# Fitting a Helical Minibinder to a MarR-Type Protein

The surface covered by the binder lay on an HTH marR-type domain-containing protein from Thiotrichaceae. It combined a hydrophobic patch, formed by an isoleucine and a tryptophan at the end of one helix, with a second helix that presented both nonpolar and charged side chains.

Target sequence: MPTKPNRKPEIGISSIEADIFKQANQYSDETLAEINQLLMIWGMTALQHSALRVIYVHDKEDVGLPSGEIGKHLITRVPDVTRLLDRMAEKKWLIRERDKNNRRVVRTRLTKIGIELVESTHSSLVKLEQDRLAHMTDREKAELKRLLELAVNHQAD

Starting binder sequence: QDYEEFLQEQRAIFAEVIERLRRLAAGDEDPGEAEAIEAFAREFEERFRAFMRYLQSPEFRRRFEQ

Here is the predicted structure of the unmutated complex.
């Protein structure tokens, strides 16, 4: 009769830290999937929307942001920010131009279409995010936000 | 939320977007930019119609009413 390989029972025991990580990932993945499904109507992905929003929020003078600055603000690490932005420029959502004073710098700013994409999706995205947590009280959401901020900033000093 | 109210809300949201895009194109003095905005509005309208067909499908309606 064949013997079954022994499996280490301690590997099946989940720590509270592992549970927190798994649950945060599940919430993020499921919310992101819904966001991507909604944004398909505008013909964009959640990552593209994030890039547009970063420029919208941080380029208040409409002078354009350097590619590195855009990448720095994206929460999801993007292997090739330049390729992402070039594809969005092909869609005429943004304009990429070399800085007149420093040719090594490419600045990216929103077109009128890019601005509309951010502004027209805002209310729908806010509602989606609110509906996702509608079973939680305002107090519970405030505490979750506080605890997540604490977890994210663990290495400050 | 009532299914018919949900459909009406979706129609209102997307109609507002299409109207804003057309006003933006009409007010743009650069013909190239105006044409790009109008092209995007047409593509958006096409996606909106496809989305509304999905929302009105028996498959979606069953899920909504669960």
């Amino acid at each position: 009769m064949p013997t079954k390989p022994n499996r280490k029972p301690e590997i099946g025991i989940s720590s509270i830290e592992a549970d927190i990580f798994k649950q945060a990932n599940q919430y993020s993945d499921e919310t992101l999937a819904e966001i991507n499904q909604l944004l398909m109507i505008w013909g964009m992905t959640a990552l593209q929307h994030s890039a547009l929003r970063v420029i919208y929020v941080h380029d208040k003078e409409d002078v354009g942001l350097p590619s590195g600055e855009i990448g720095k603000h994206l929460i999801t690490r993007v292997p090739d920010v330049t390729r992402l932005l070039d594809r969005m420029a092909e869609k005429k959502w943004l304009i990429r131009e070399r800085d007149k004073n420093n040719r090594r710098v490419v600045r990216t700013r929103l077109t009128k279409i890019g601005i509309e994409l951010v502004e027209s999706t805002h209310s729908s995205l806010v509602k989606l995010e609110q509906d996702r947590l509608a079973h939680m009280t305002d107090r519970e959401k405030a505490e979750l936000k506080r605890l997540l901020e604490l977890a994210v900033n663990h290495q400050a000093d | 939320q009532d299914y018919e109210e949900f459909l009406q809300e979706q129609r209102a949201i997307f109609a507002e977007v299409i109207e804003r895009l057309r006003r933006l194109a009409a007010g743009d003095e650069d013909p190239g930019e105006a044409e790009a905005i109008e092209a995007f509005a047409r593509e958006f309208e096409e996606r909106f119609r496809a989305f509304m067909r999905y929302l009105q499908s028996p498959e979606f309606r069953r899920r909504f009413e669960q």

All structures and binding effects described here were predicted by computation, and none was measured in a laboratory.

The 66-residue binder used two helices. From helix 1, F14 rested on the target's I41 and W42, while V17, R20, L21 and L24 followed the target helix running from K112 to S120. From helix 2, I37 and F40 met that same target helix, and F44, R47 and F51 gathered around target I41. Each step introduced mutations into the working design, the best binder found up to that point.

## The hydrophobic patch and its flanking helix

Step 1 introduced F14->Q/D28->Q/R47->K/F51->L. The binder's F14, R47 and F51 all touched target I41, and its loop residue D28 formed a salt bridge with target K112. Predicted affinity fell sharply, and the variant could not be placed reliably on the target. Removing two aromatic rings from the hydrophobic patch was a plausible cause, although the four effects could not be separated.

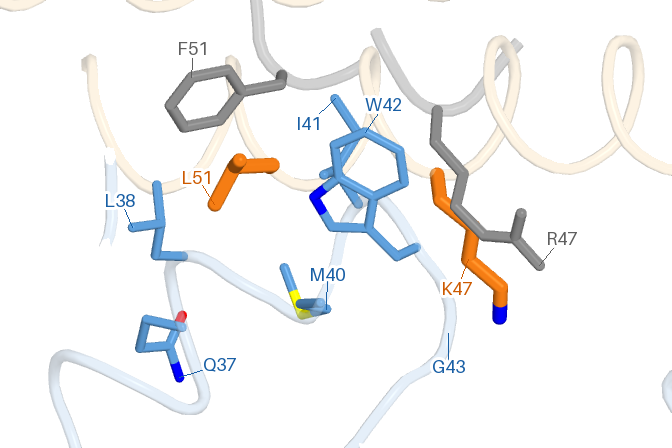
Binder mutations R47->K/F51->L are shown near target M40, I41, W42 and G43, with old side chains in gray, new ones in orange and target residues in blue. In every panel, a dashed line is a polar contact in that particular model; some don't hold up in repeat predictions, and the text doesn't count them.

Step 2 tested R20->F/F48->H. Binder R20 lay against target E116 and paired with its charge, whereas F48, on helix 2, only grazed target I41. The variant came out far behind in the prediction. No dependable binding geometry emerged, possibly because phenylalanine could offer the acidic side chain no compensating charge.

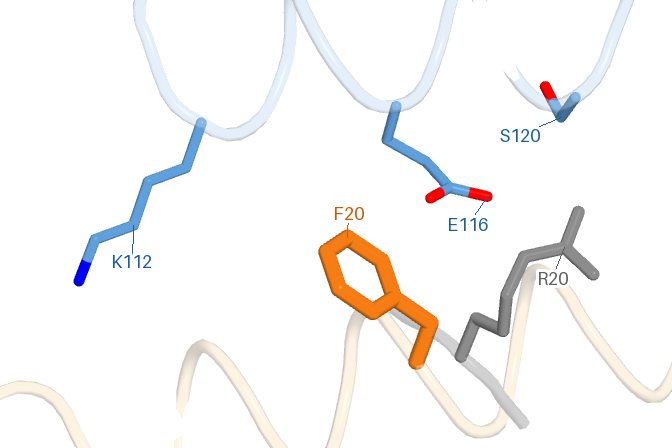
Binder mutation R20->F is shown with target K112, E116 and S120.

In step 3, V17->A/A36->Q changed a valine resting on target S120 and a helix 2 alanine that brushed target K92 and I113. Predicted binding was reduced. A17 now met target W42, Q36 met target K92, and binder R20 gained a salt bridge to target E119, while binder F14 lost contact with W42. The smaller residue at position 17 may have let helix 1 settle less favorably.

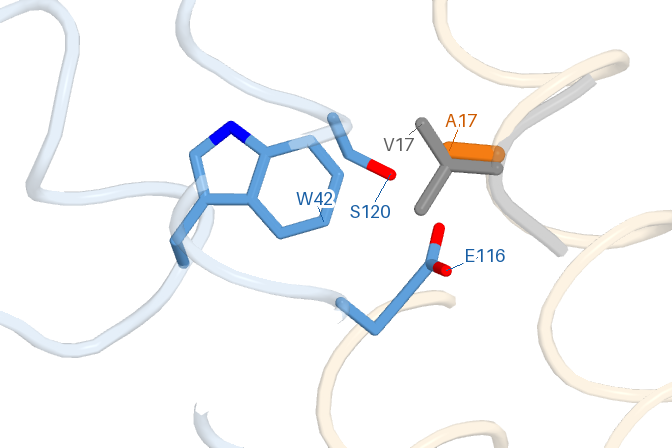
Binder mutation V17->A appears beside target W42, E116 and S120.

Step 4 combined F14->Y/E33->P, altering the ring over target I41 and W42 and a glutamate at the fringe of target K112. The pair was predicted to diminish binding. Y14 retained only the I41 contact, and P33 had no lasting partner. A hydroxyl in nonpolar surroundings or a proline in helix 2 could have been responsible.

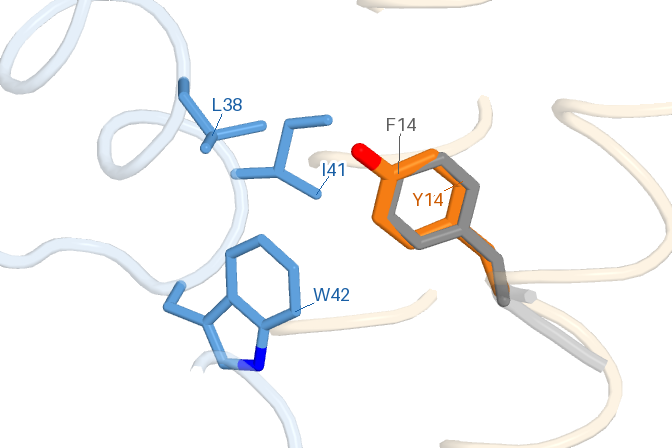
Binder mutation F14->Y is drawn with target L38, I41 and W42.

Step 5 made the mutations Q8->E/I18->V/P31->E/F51->Y. Of the original residues, only F51 consistently touched the target, at I41. Predicted binding was essentially unchanged, and the starting sequence remained the working design. Y51 still lay against I41, suggesting that this position could accommodate a hydroxyl when the ring was preserved.

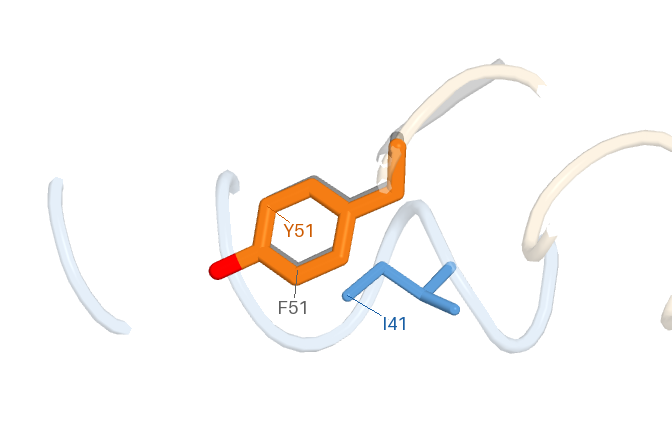
Binder mutation F51->Y is shown next to target I41.

Step 6, F14->I/F48->L, put aliphatic side chains in place of the ring covering target I41 and W42 and the ring skimming I41. Predicted affinity fell steeply. Neither new residue held a contact with the target, and binder R47 stopped packing against I41. Isoleucine probably lacked the reach and broad face of phenylalanine at position 14.

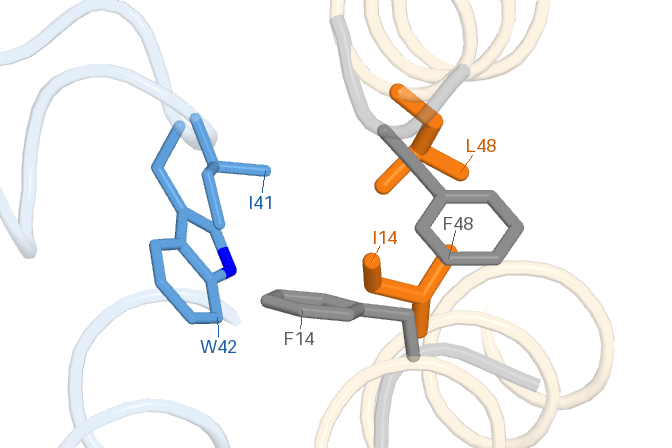
Binder mutations F14->I/F48->L appear with target I41 and W42.

Step 7 applied I13->M/L21->K to helix 1, where I13 lightly touched target S124 and L21 leaned on target E116. Predicted binding was greatly reduced, and the model gave no trustworthy arrangement of the complex. Although lysine might seem a natural partner for glutamate, leucine may have supplied nonpolar packing that a charged residue could not replace. The methionine's share remained unknown.

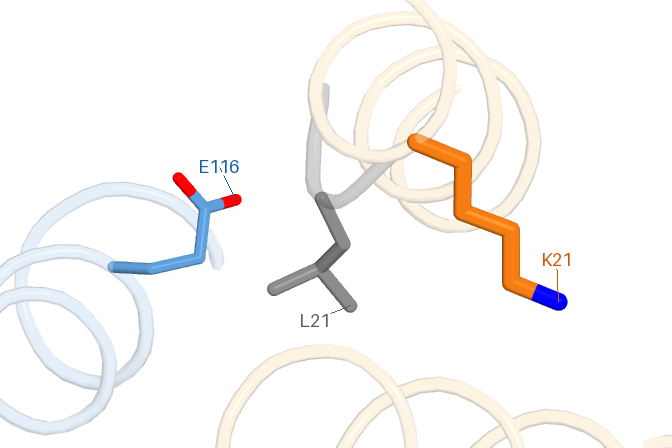
Binder mutation L21->K is shown near target E116, with the variant superimposed on the working design's pose.

Step 8 applied I37->M/F44->R to helix 2. I37 sat against target K112 and I113, and F44 against target I41 and W42. This variant came out well behind in the prediction, with no reliable placement on the target. Pressing a charged arginine into the hydrophobic patch would probably carry a large cost in lost hydration.

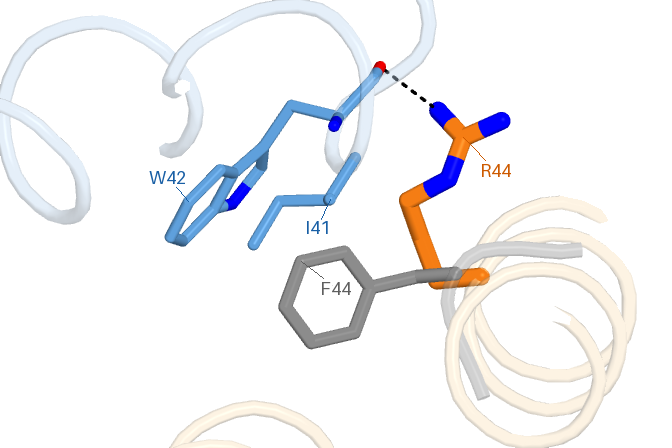
Binder mutation F44->R is drawn beside target I41 and W42.

## The margins of the interface

Step 9 introduced F6->Y/F48->A. F6, on helix 1, made no persistent contact, and F48 was only marginally in touch with target I41. Predicted affinity rose, and the variant became the working design. Y6 stayed clear of the target, A48 still grazed I41, and binder F14 lost its packing against target W42. These contacts did not explain the gain, but position 48 evidently needed no large ring, which cast more suspicion on the mutations at positions 20 and 14 in steps 2 and 6.

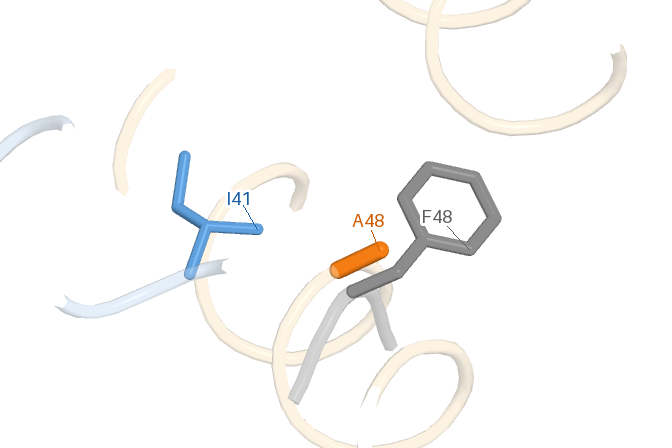
Binder mutation F48->A is shown with target I41.

Step 10 tested Q10->N/Y54->E, one mutation in each helix, at positions without a regular target partner. The variant came out ahead in the prediction, and both mutations were carried forward. Neither new residue engaged the target, and binder R47 lost a hydrogen bond to the backbone of target I41. The interface thus offered no clear reason for the improvement.

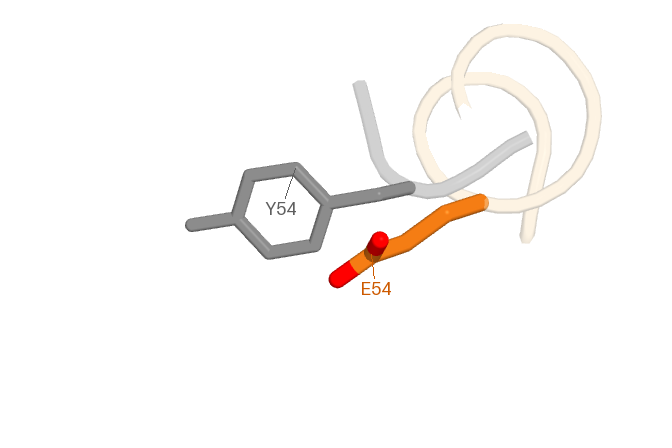
Binder mutation Y54->E is shown with no target residue near enough to draw.

In step 11, I37->V/F51->L trimmed the binder side chain touching target K112 and I113 and another touching target I41. The pair was predicted to diminish binding severely. V37 reached only I113, while L51 stayed on I41. Both remained hydrophobic, so the loss suggested that size and shape also mattered at one or both positions.

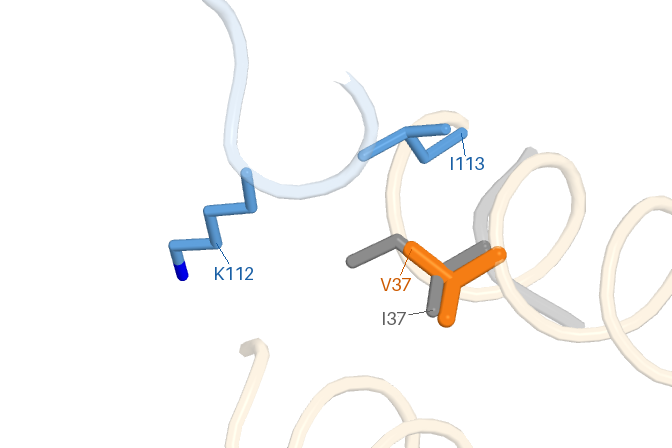
Binder mutation I37->V appears beside target K112 and I113.

Step 12 combined E16->G/E19->A/L24->A/A39->E. By then binder L24 only brushed target K112 and E116, and the other three had no stable contacts. Predicted binding was improved, and all four mutations entered the working design. A24 remained at the edge of K112, and binder V17 shifted from target S120 to E116. Binder R47 gave up packing against target G43 but gained hydrogen bonds to the backbone of target M40 and I41. A subtle reseating of the binder may have helped, though no single mutation could be credited.

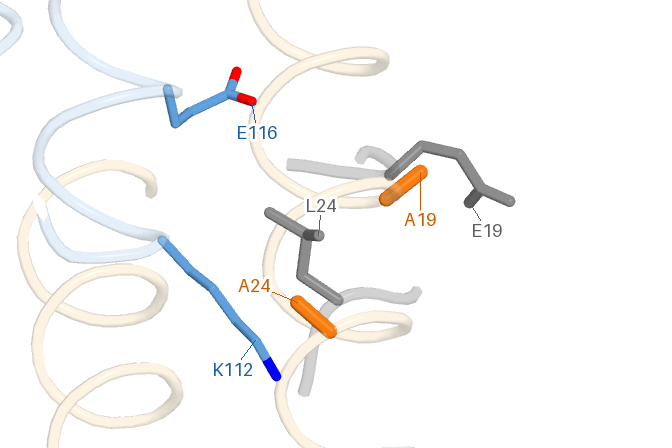
Binder mutations L24->A/E19->A are drawn with target K112 and E116.

## The polar contacts and the aromatic center

Step 13 introduced R20->K/A36->Y. R20 held its salt bridge to target E116, and A36 now rested on target K92. Predicted affinity fell markedly. K20 paired with target E116 and E119, while Y36 touched target K91, K92 and I113 and hydrogen-bonded to the K91 backbone. However, the binder's I13, V17 and I37 lost their respective contacts with target W42, E116 and K112. The bulky tyrosine may have made its contacts at the expense of the overall fit.

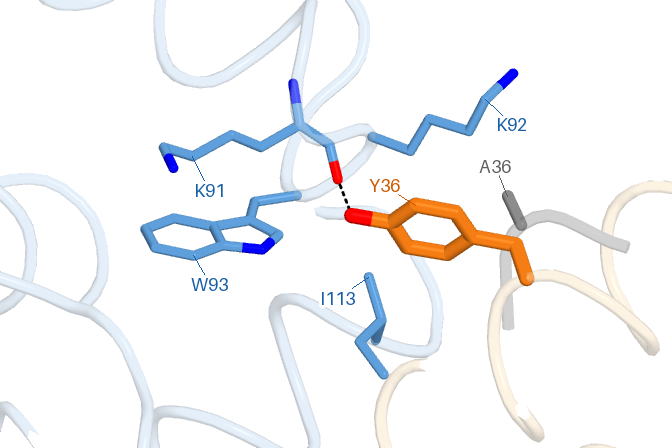
Binder mutation A36->Y is shown among target K91, K92, W93 and I113.

Step 14 tested L21->Y/I37->Y/R47->L/F51->Q. L21 touched target E116, I37 touched target K112 and I113, and F51 touched target I41, while R47 hydrogen-bonded to the target backbone from M40 to W42. The variant finished far behind in the prediction, and its position on the target was uncertain. Leucine could not reproduce arginine's side-chain hydrogen bonds, and the tyrosines may have crowded the interface.

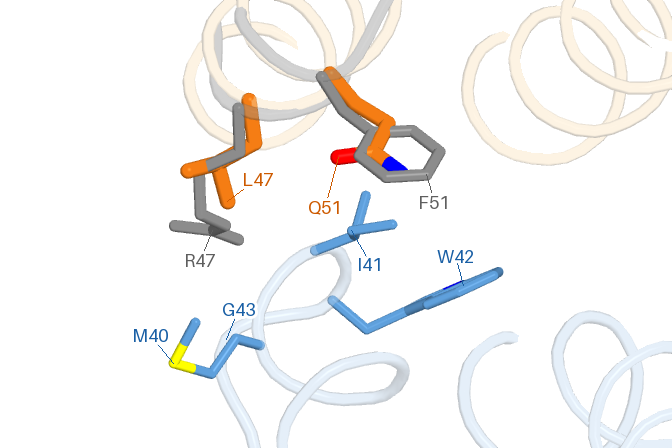
Binder mutations R47->L/F51->Q appear near target M40, I41, W42 and G43, with the variant overlaid on the working design's pose.

Step 15 made the mutations E9->K/A36->V/F44->Y/F51->L. E9 skimmed target K127, A36 met target K92, F44 covered target I41 and W42, and F51 adjoined I41. Predicted binding was strongly reduced. The new residues kept those partners, but the binder's I13, V17 and F40 parted from target W42, E116 and W93, respectively. Altered side-chain shapes may have disturbed packing across the site, and the Y44 hydroxyl may have been costly to bury.

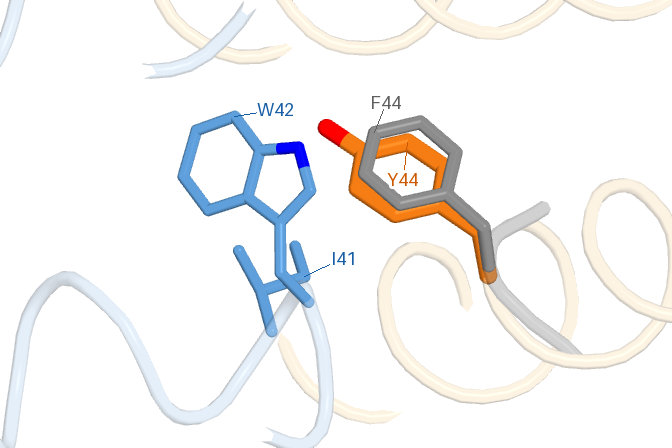
Binder mutation F44->Y is drawn next to target I41 and W42.

In step 16, I13->L/F40->M changed an isoleucine lying on target W42 and a ring nestled among target W93, I113 and L117. A large fall in predicted affinity followed. L13 met target S124 instead, and the new methionine missed W93. The binder's V17, R20 and L21 all stopped packing against target E116, with V17 moving to W42 and R20 reaching target E119. The original shapes apparently fitted the two tryptophans better and helped position helix 1.

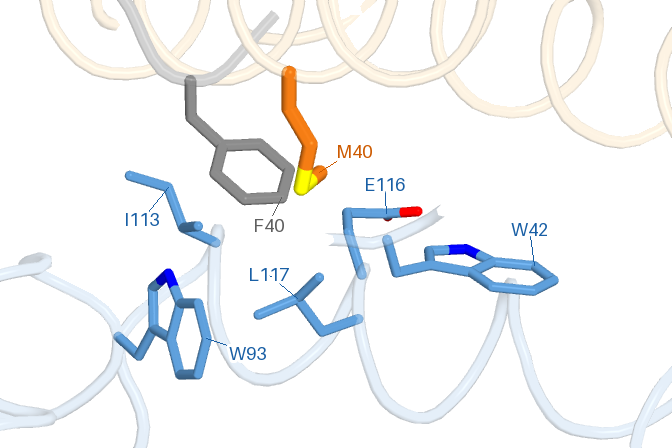
Binder mutation F40->M is shown with target W42, W93, I113, E116 and L117.

Step 17 paired F14->I/R20->E, replacing the ring on target I41 and the arginine bridged to target E116. These mutations were predicted to diminish binding greatly. As in step 6, I14 made no sustained contact, and E20 now placed a negative charge near E116. Packing also shifted elsewhere, with binder I13 leaving target W42 and binder A36 leaving target K92. Charge repulsion and lost aromatic packing probably both contributed.

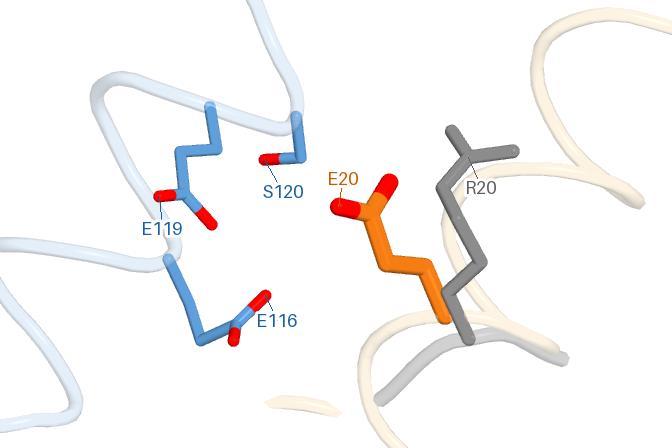
Binder mutation R20->E appears with target E116, E119 and S120, with the earlier binder superimposed on the new pose.

Step 18, L21->V/R47->N, shortened the leucine against target E116 and the arginine bonded to the backbone of target M40, I41 and W42. Predicted binding was much reduced. V21 still touched E116, and N47 bonded to M40 and I41 but not W42, while binder F40 lost contact with target W93. The shorter side chains may have reached their partners only by compromising the fit nearby.

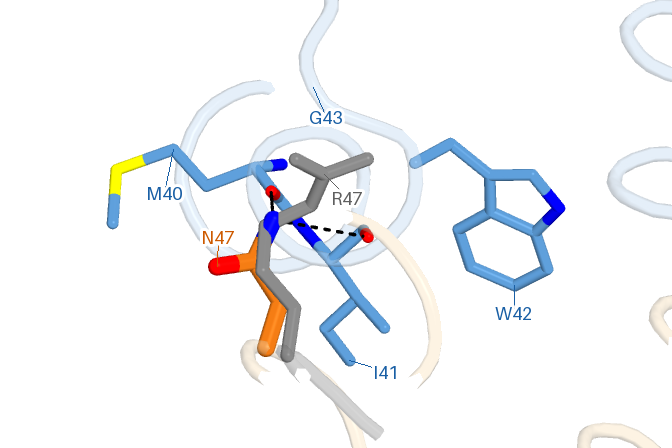
Binder mutation R47->N is drawn beside target M40, I41, W42 and G43.

## The interface as a whole

The best design was the one formed in step 12, which carried F6->Y/Q10->N/E16->G/E19->A/L24->A/A39->E/F48->A/Y54->E. It came out far ahead of the starting binder in the prediction, and its interface was modelled with confidence.

Final binder sequence: QDYEEYLQENRAIFAGVIARLRRAAAGDEDPGEAEAIEEFAREFEERARAFMRELQSPEFRRRFEQ

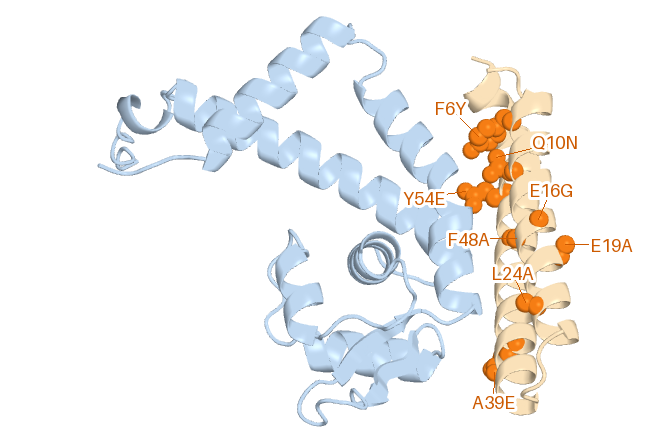
The complete final complex shows the target in pale blue and the binder in pale orange, with side chains that differ from the start as orange spheres.

Every retained mutation lay outside the interface or at its margin. Because mutations always came in groups, the preferences of individual positions remained inferences.

At the target's I41 and W42, the predictions favored phenylalanine at binder positions 14 and 44, isoleucine at 13 and an aromatic ring at 51, where tyrosine was tolerated. A long hydrogen-bond donor, binder R47, suited the adjoining target backbone. Along the other target helix, they favored binder F40 against I113, L117 and the nearby loop residue W93, binder I37 against K112 and I113, and the binder's aliphatic V17 and L21 against E116. Complementary charges completed the site, with binder R20 facing target E116 and binder D28 facing target K112, while a small alanine at binder position 36 fitted beside target K92.

The predictions disfavored charged or polar replacements for the central hydrophobic residues, a negative charge opposite target E116, added bulk at binder position 36 and shortening of the main contact side chains. They favored keeping that closely fitted center intact while varying the residues around it.